# Side-chain substitutions in a minibinder against a RusA-like resolvase

The target was a RusA-like resolvase.

Target sequence: MIVMQKFVVPGEPVSKARHRVGRRNGRIVTYSDPKMVAAEKAVAAAYRKAAVPGPPLDVPVMLLARFYCETRRRKDLDNLLKLVSDALNGVAYVDDAQVEKIAAEVHRGDPNPRSEVWVIPLADPEPNAEEAAAA

Starting binder sequence: MEEKIKEIKELLKKGFKTPIEYAIAFADIIEILHDDPSDSNIRVTVKGDTFKAITSNGDTNFYDIKKKKLKIKSKDKEYAKDVKKAVKLMEEKQ

Computed backbone of the complex, before any changes:
């Protein structure tokens, strides 16, 4: 028995670009954009709101994402997907190496900007499902 | 409703082979049929050739792919009628 979860993240999809490089005390450092951090938190929160309470999945998963952007500006699909995939690491699945199948698409000029995401186990998580059902 | 049927027919042009693919297509149909899809969380339990989809508003839709048997639990009778119509279209195309 497989439990598939679709959840919706409201708002304009945010892409995860490369980390910015700067200087601190004469050294080269990397730092994260606060907008990307906030977007990752929003993805994780939306998943937790929708999903059955329980530990992250520890089996192979498929991640399916549909991004609906209000802007017609080009946003690279792989950067949009990276934000979602990273946000769900340690949340929907233990390790993002578990993501063995991916399907993603982007739509532009949509009046209802959002991300629609499915997390789909590719193997039966019976022990986790039994614990979730007991709760 | 005519616009929603048109969307469903476009979605159904894509062939479905696995129960997972059927479940995703069924969830997409449900979203098209809801009047307010802004918060459309869906959980689908797949077991063999059957699946049960539960939407955030508590509606439950059960479908047996092999037996072509649909069971709907919803307070919205118009929605239930529309789901039955959409499933009939799905069965005709597949």
């Amino acid at each position: 028995m497989i439990v598939m979860q679709k959840f919706v993240v409201p708002g304009e999809p945010v892409s995860k670009a490369r980390h910015r490089v700067g200087r601190r005390n004469g050294r080269i450092v990397t730092y994260s954009d606060p907008k990307m951090v906030a977007a990752e938190k929003a993805v994780a929160a939306a998943y937790r709101k929708a999903a059955v309470p329980g530990p992250p999945l520890d089996v192979p998963v498929m991640l399916l994402a549909r991004f609906y952007c209000e802007t017609r500006r080009r946003k690279d699909l792989d950067n949009l997907l990276k934000l979602v995939s990273d946000a769900l690491n340690g949340v929907a699945y233990v390790d993002d190496a578990q993501v063995e199948k991916i399907a993603a698409e982007v739509h532009r000029g949509d009046p209802n900007p959002r991300s629609e995401v499915w997390v789909i186990p590719l193997a039966d998580p019976e022990p986790n499902a039994e614990e979730a059902a007991a709760a | 409703m005519e616009e929603k049927i048109k969307e469903i027919k476009e979605l159904l042009k894509k062939g479905f082979k696995t129960p997972i693919e059927y479940a995703i297509a069924f969830a997409d149909i449900i979203e098209i049929l809801h009047d307010d899809p802004s918060d459309s969380n869906i959980r689908v339990t797949v077991k063999g050739d059957t699946f049960k989809a539960i939407t955030s508003n508590g509606d439950t839709n059960f479908y047996d792919i092999k037996k072509k048997k649909l069971k709907i639990k919803s307070k919205d009778k118009e929605y239930a009628k529309d789901v039955k119509k959409a499933v009939k279209l799905m069965e005709e195309k597949q």

All structures and binding effects described here were predicted by computation, and none was measured experimentally.

## 1. E31F

Glu31, in the binder's second helix, formed a salt bridge with target Lys6 while lying near the like-charged Glu116. Replacing it with phenylalanine was predicted to weaken binding. The ring rested against target Lys6, Val8 and Glu116, and binder Asp28 paired with Lys6, but binder Ile20, Ala23 and Ile42 lost contacts. The new packing probably could not make up for the original charge pair.

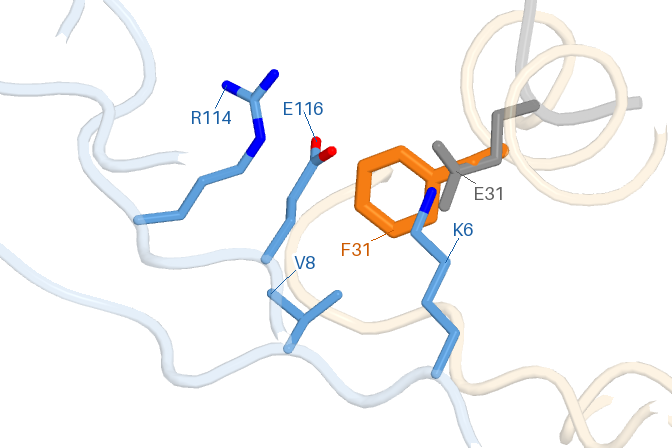
E31F, with the old side chain in gray, the new one in orange, and target Lys6, Val8, Arg114 and Glu116 in blue. Here and below, any dashes link polar atoms that lie close in one sampled model; some don't hold up in repeat predictions, and the text doesn't count them.

## 2. I24S

On the same helix, Ile24 lay against target Met4, Trp118 and Ile120. The predicted effect of serine here was strongly negative. No reliable binding arrangement emerged, plausibly because a small polar side chain could not cover this hydrophobic patch.

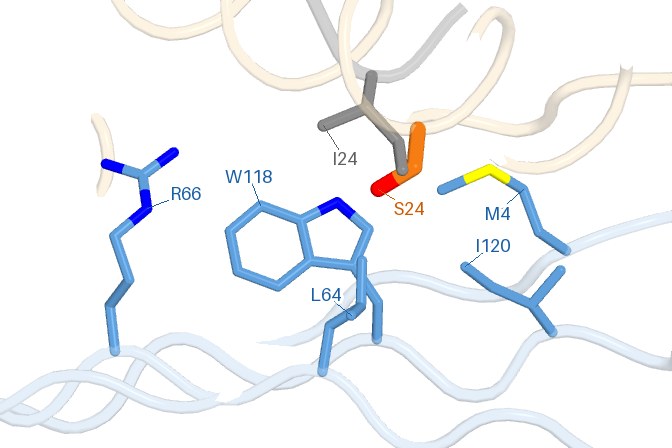
I24S beside target Met4, Leu64, Trp118 and Ile120.

## 3. I20K

This candidate put lysine in place of the binder's helical Ile20, which touched target Met4 and Ile120. The substitution was predicted to diminish binding. Lysine contacted target Ile2 and Met4 and hydrogen-bonded to the Pro121 backbone, while binder Val46 lost its packing against Met4. Placing a charge among nonpolar groups may have cost more than the hydrogen bond returned.

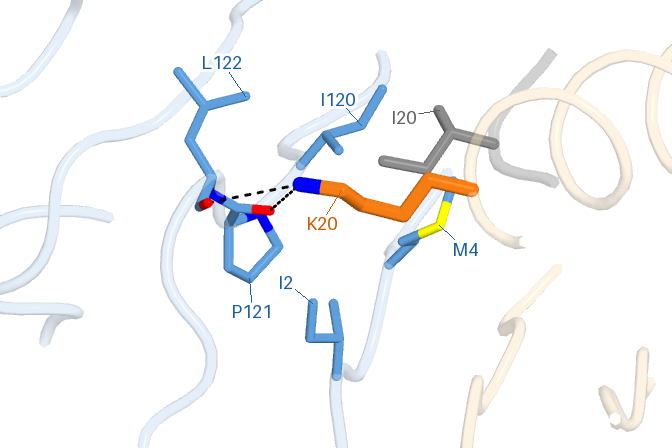
I20K with target Ile2, Met4, Ile120 and Pro121.

## 4. I42Y

Ile42, in the binder's first strand, hydrogen-bonded through its backbone to target Gln5 and Lys6 and also leaned against Lys6. Tyrosine at this position was predicted to weaken binding greatly. The binder could not be placed with confidence, which suggested that the bulky ring did not fit where the two proteins' strands paired.

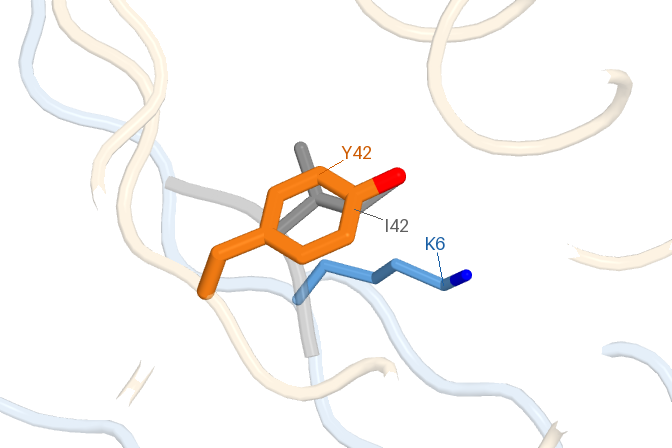
I42Y next to target Lys6.

## 5. V44A

Farther along that strand, Val44 paired its backbone with that of target Met4 and touched Trp118. Trimming it to alanine had a strongly negative predicted effect. Both contacts survived, but binder Ile42 lost its packing against target Lys6, and binder Arg43 lost its hydrogen bonds to target Gln5 and Ala50. Valine's branched side chain favors strand geometry and may have held these neighbors in position.

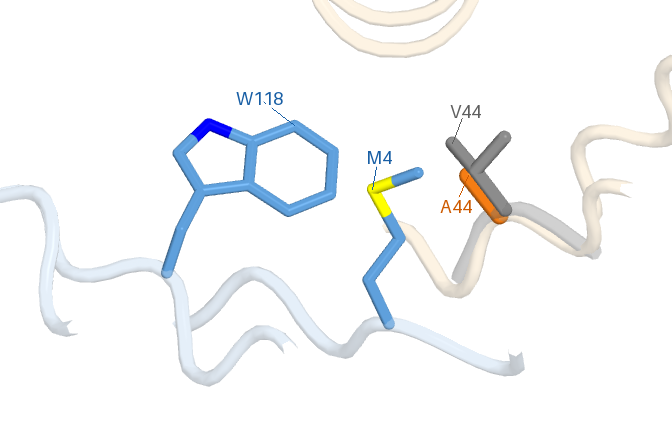
V44A with target Met4 and Trp118.

## 6. R43V

Arg43, also in the binder strand, lay across target Val3 and Val52 and hydrogen-bonded to Gln5 and the Ala50 backbone. A change to valine was predicted to diminish binding. Only the Val52 contact remained, and binder Ile42 also lost its bond to Gln5. Valine presumably lacked both the reach and the hydrogen-bond donors this site needed.

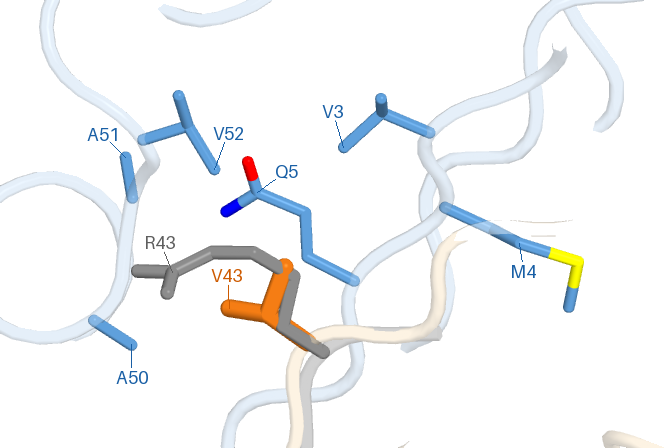
R43V among target Val3, Gln5, Ala50 and Val52.

## 7. N41Q

In the loop before the binder strand, Asn41 touched target Phe7 and Ala50 and hydrogen-bonded to the Val8 backbone. Lengthening it to glutamine had a negative predicted effect. Gln41 kept only the Ala50 contact, although binder Asp28 gained a salt bridge to target Lys6. The extra methylene likely carried the amide out of alignment with Val8.

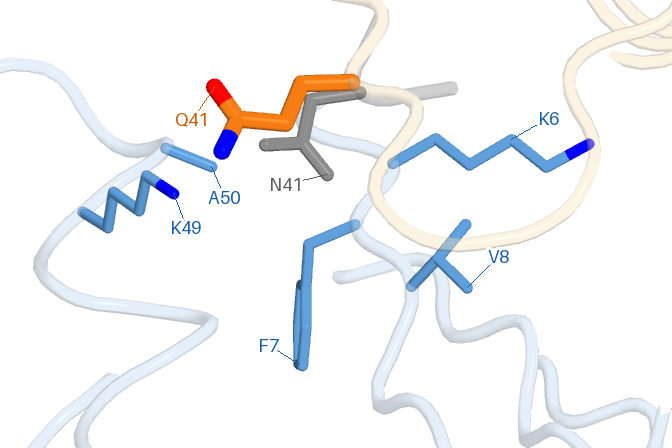
N41Q near target Phe7, Val8 and Ala50.

## 8. I24L

Binder Ile24, resting on target Met4, Trp118 and Ile120, was exchanged for its isomer leucine. This was predicted to strengthen binding, and the candidate replaced the starting sequence as the working design. Leu24 kept those partners and added target Leu64, while binder Ile42 gained contact with Trp118. Moving the branch point outward apparently fitted the patch more fully while preserving hydrophobic character.

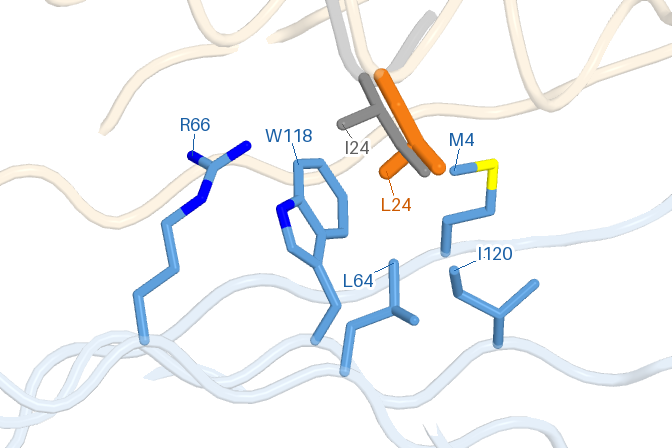
I24L with target Met4, Leu64, Trp118 and Ile120.

## 9. I42V

In the working design, Ile42 now packed against both Lys6 and Trp118 of the target. Shortening it to valine was predicted to diminish binding sharply. Its backbone hydrogen bonds persisted, but both packing contacts disappeared, as did that between binder Val44 and target Met4. Together with the tyrosine result, this pointed to a site with little tolerance for a change in size.

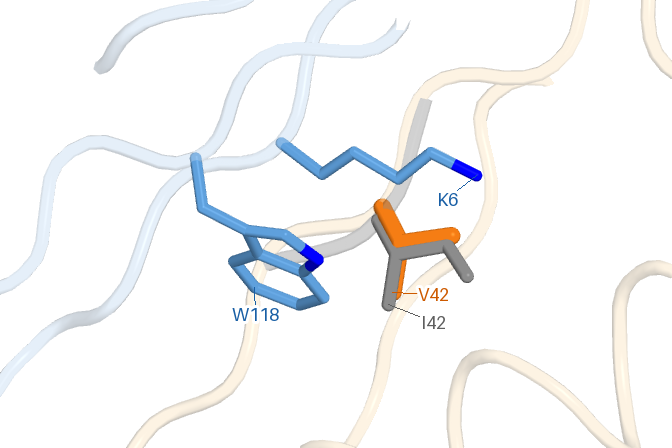
I42V beside target Lys6 and Trp118.

## 10. E31Q

Binder Glu31, paired with target Lys6 and close to Glu116, became the similarly shaped but neutral glutamine. The predicted effect was negative. Gln31 hydrogen-bonded to both residues, while binder Ile20 and Val44 lost packing against target Ile120 and Met4, respectively. As with phenylalanine, the salt bridge seemed to be worth more than relief from the nearby like charge.

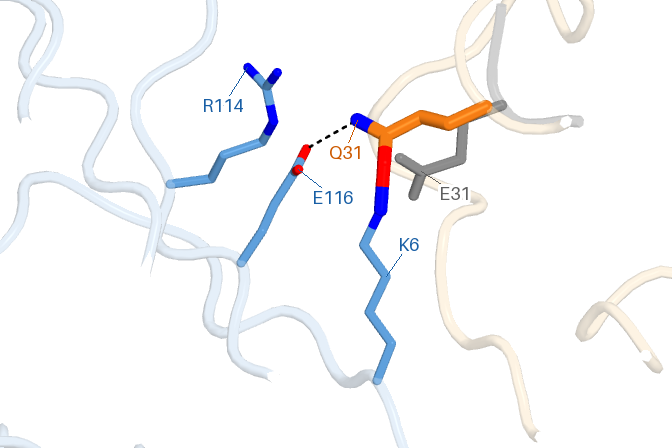
E31Q with target Lys6, Arg114 and Glu116.

## 11. L24A

Alanine replaced binder Leu24, which covered target Met4, Leu64, Trp118 and Ile120. The substitution was predicted to weaken binding severely, and no dependable model of the complex was obtained. Because alanine is nonpolar yet fared like serine, lost bulk was probably enough to undermine this part of the interface.

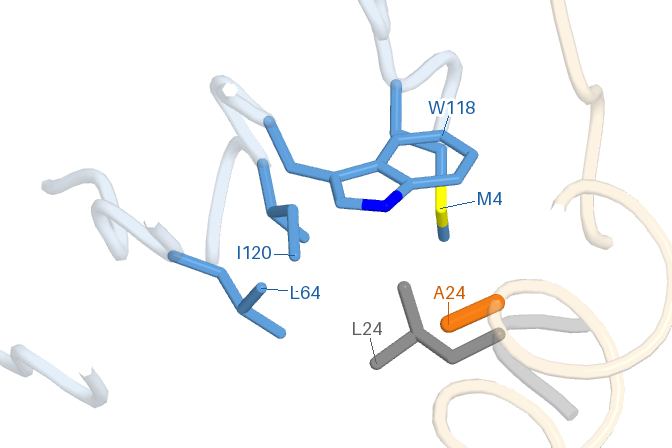
L24A facing target Met4, Leu64, Trp118 and Ile120.

## 12. R43M

Binder Arg43 combined packing against target Val3 and Val52 with hydrogen bonds to Gln5 and Ala50. With methionine, long but uncharged, the predicted effect was strongly negative. The binder's placement became too uncertain to assign contacts. A flexible nonpolar chain was apparently no substitute for one ending in a guanidinium group.

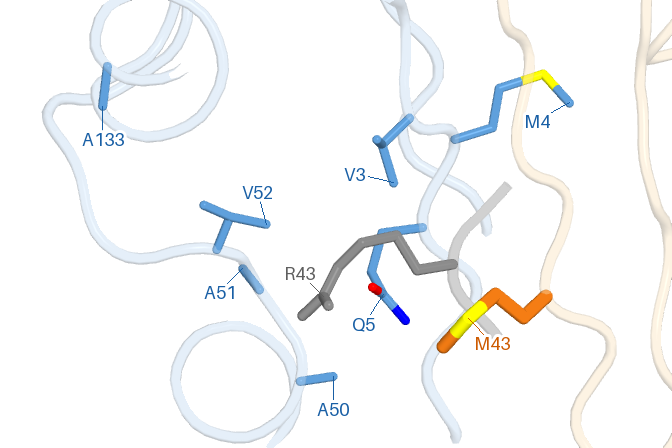
R43M near target Val3, Gln5, Ala50 and Val52.

## 13. R43K

Lysine was next placed at binder position 43, where arginine's charged tip bonded to target Gln5 and Ala50. It was predicted to diminish binding greatly. Lys43 still lay against target Val3 and Val52 but made neither hydrogen bond, and binder Val44 lost its packing against target Met4. This implied that the reach and arrangement of arginine's donors mattered beyond its positive charge.

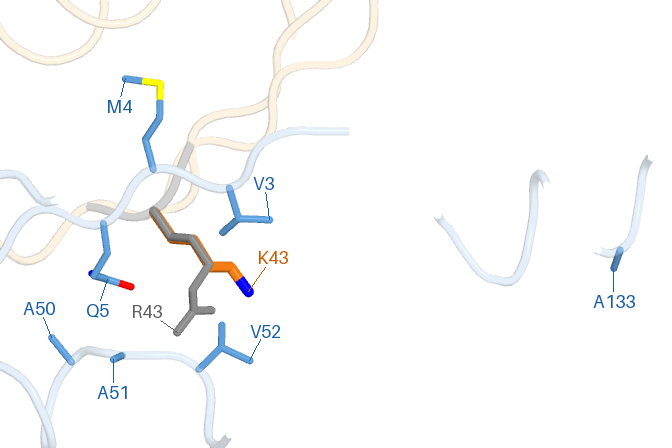
R43K with target Val3, Gln5, Ala50 and Val52.

## 14. P37F

Pro37, in a binder loop, touched target Arg114. Phenylalanine there was predicted to leave binding essentially unchanged, and the working design kept proline. The ring found no consistent partner on the target, so the original contact probably contributed little.

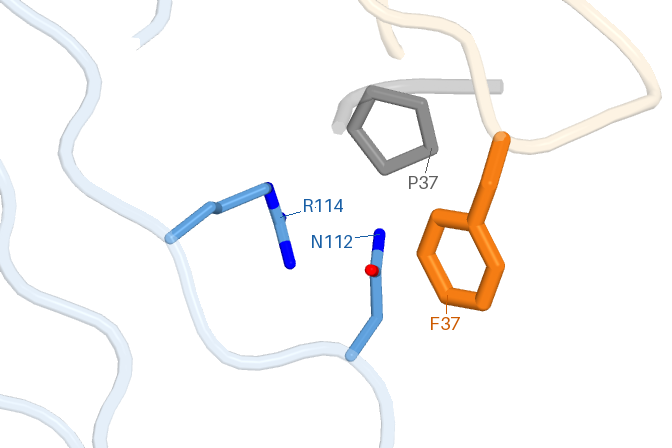
P37F near target Asn112 and Arg114, with the old binder superimposed on the new pose.

## 15. R43E

This candidate reversed the charge of binder Arg43, the partner of target Val3, Gln5, Ala50 and Val52. Glutamate was predicted to weaken binding by a wide margin. It retained only the Val3 contact. A carboxylate cannot donate hydrogen bonds as arginine does, which likely explained the result along with the shorter reach.

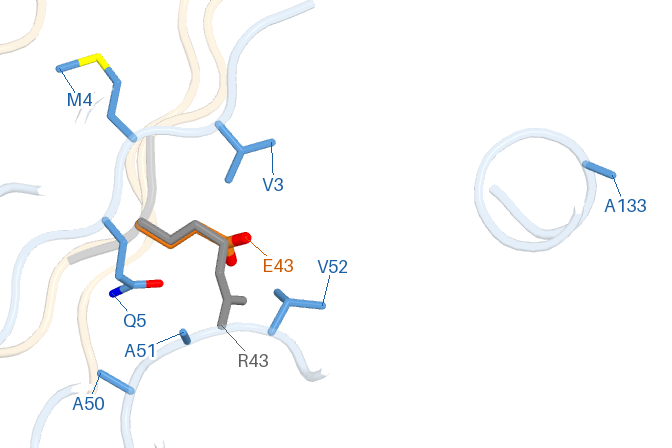
R43E beside target Val3, Gln5, Ala50 and Val52.

## 16. L24K

Binder Leu24, seated among target Met4, Leu64, Trp118 and Ile120, was changed to lysine. The predicted effect was large and negative, and the binder had no well-defined position on the target. Lysine offered length, but burying its charge in this hydrophobic patch was presumably costly.

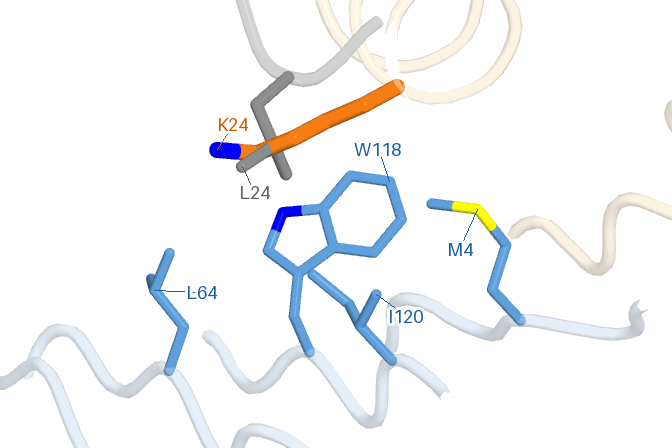
L24K among target Met4, Leu64, Trp118 and Ile120.

## 17. D28Q

Asp28, in the binder's second helix, formed a salt bridge with target Arg66. Substituting glutamine was predicted to boost binding, and this candidate became the working design. Gln28 only grazed target Leu64 and Arg66, while binder Glu31 took up a salt bridge with Arg66. Binder Ile20 moved from target Met4 and Ile120 to Ile2 and Leu122, and binder Leu24 lost contact with Leu64. Glutamine's own contacts did not explain the gain, which may have come from the helix settling differently.

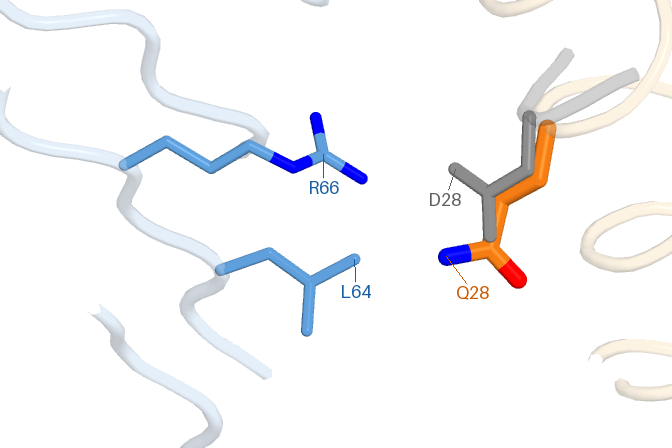
D28Q with target Leu64 and Arg66, the old binder overlaid on the new pose.

## The final design and what the predictions favored

The best design carried I24L and D28Q and was predicted to bind far more strongly than the starting binder, with a confidently modelled interface.

Final binder sequence: MEEKIKEIKELLKKGFKTPIEYALAFAQIIEILHDDPSDSNIRVTVKGDTFKAITSNGDTNFYDIKKKKLKIKSKDKEYAKDVKKAVKLMEEKQ

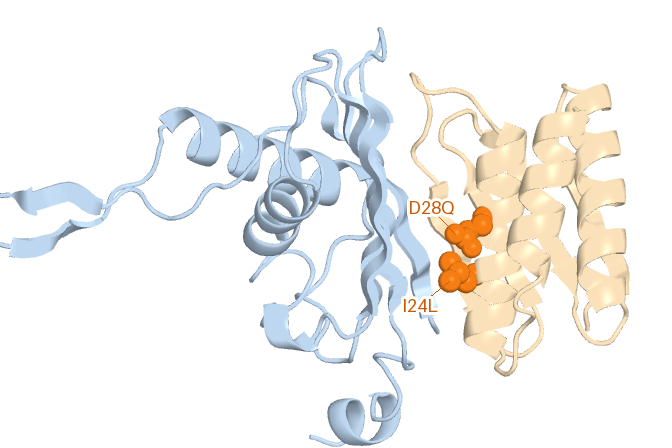
The whole final complex, with the target in pale blue, the binder in pale orange and the side chains changed by I24L and D28Q as orange spheres.

The predictions favored a binder that paired a strand with the target's backbone at Ile2, Met4 and Lys6 and supported it with closely fitted side chains. Binder position 42 did best with isoleucine against target Lys6 and Trp118, and position 44 with valine rather than alanine. Position 43 called for arginine, hydrogen-bonded to target Gln5 and Ala50, and position 41 for the short amide of asparagine at the target's Val8 backbone.

On the binder helix, the predictions favored a bulky aliphatic residue at position 24, where leucine finally rested on target Met4, Met62 and Ile120. They also preferred nonpolar isoleucine at 20, glutamine over aspartate at 28, and glutamate at 31, bridging target Lys6 and Arg66. The substitutions to avoid were those that put lysine at 20 or 24, shrank 24, 42 or 44, placed a large ring at 42, lengthened 41, neutralized 31 or removed arginine from 43.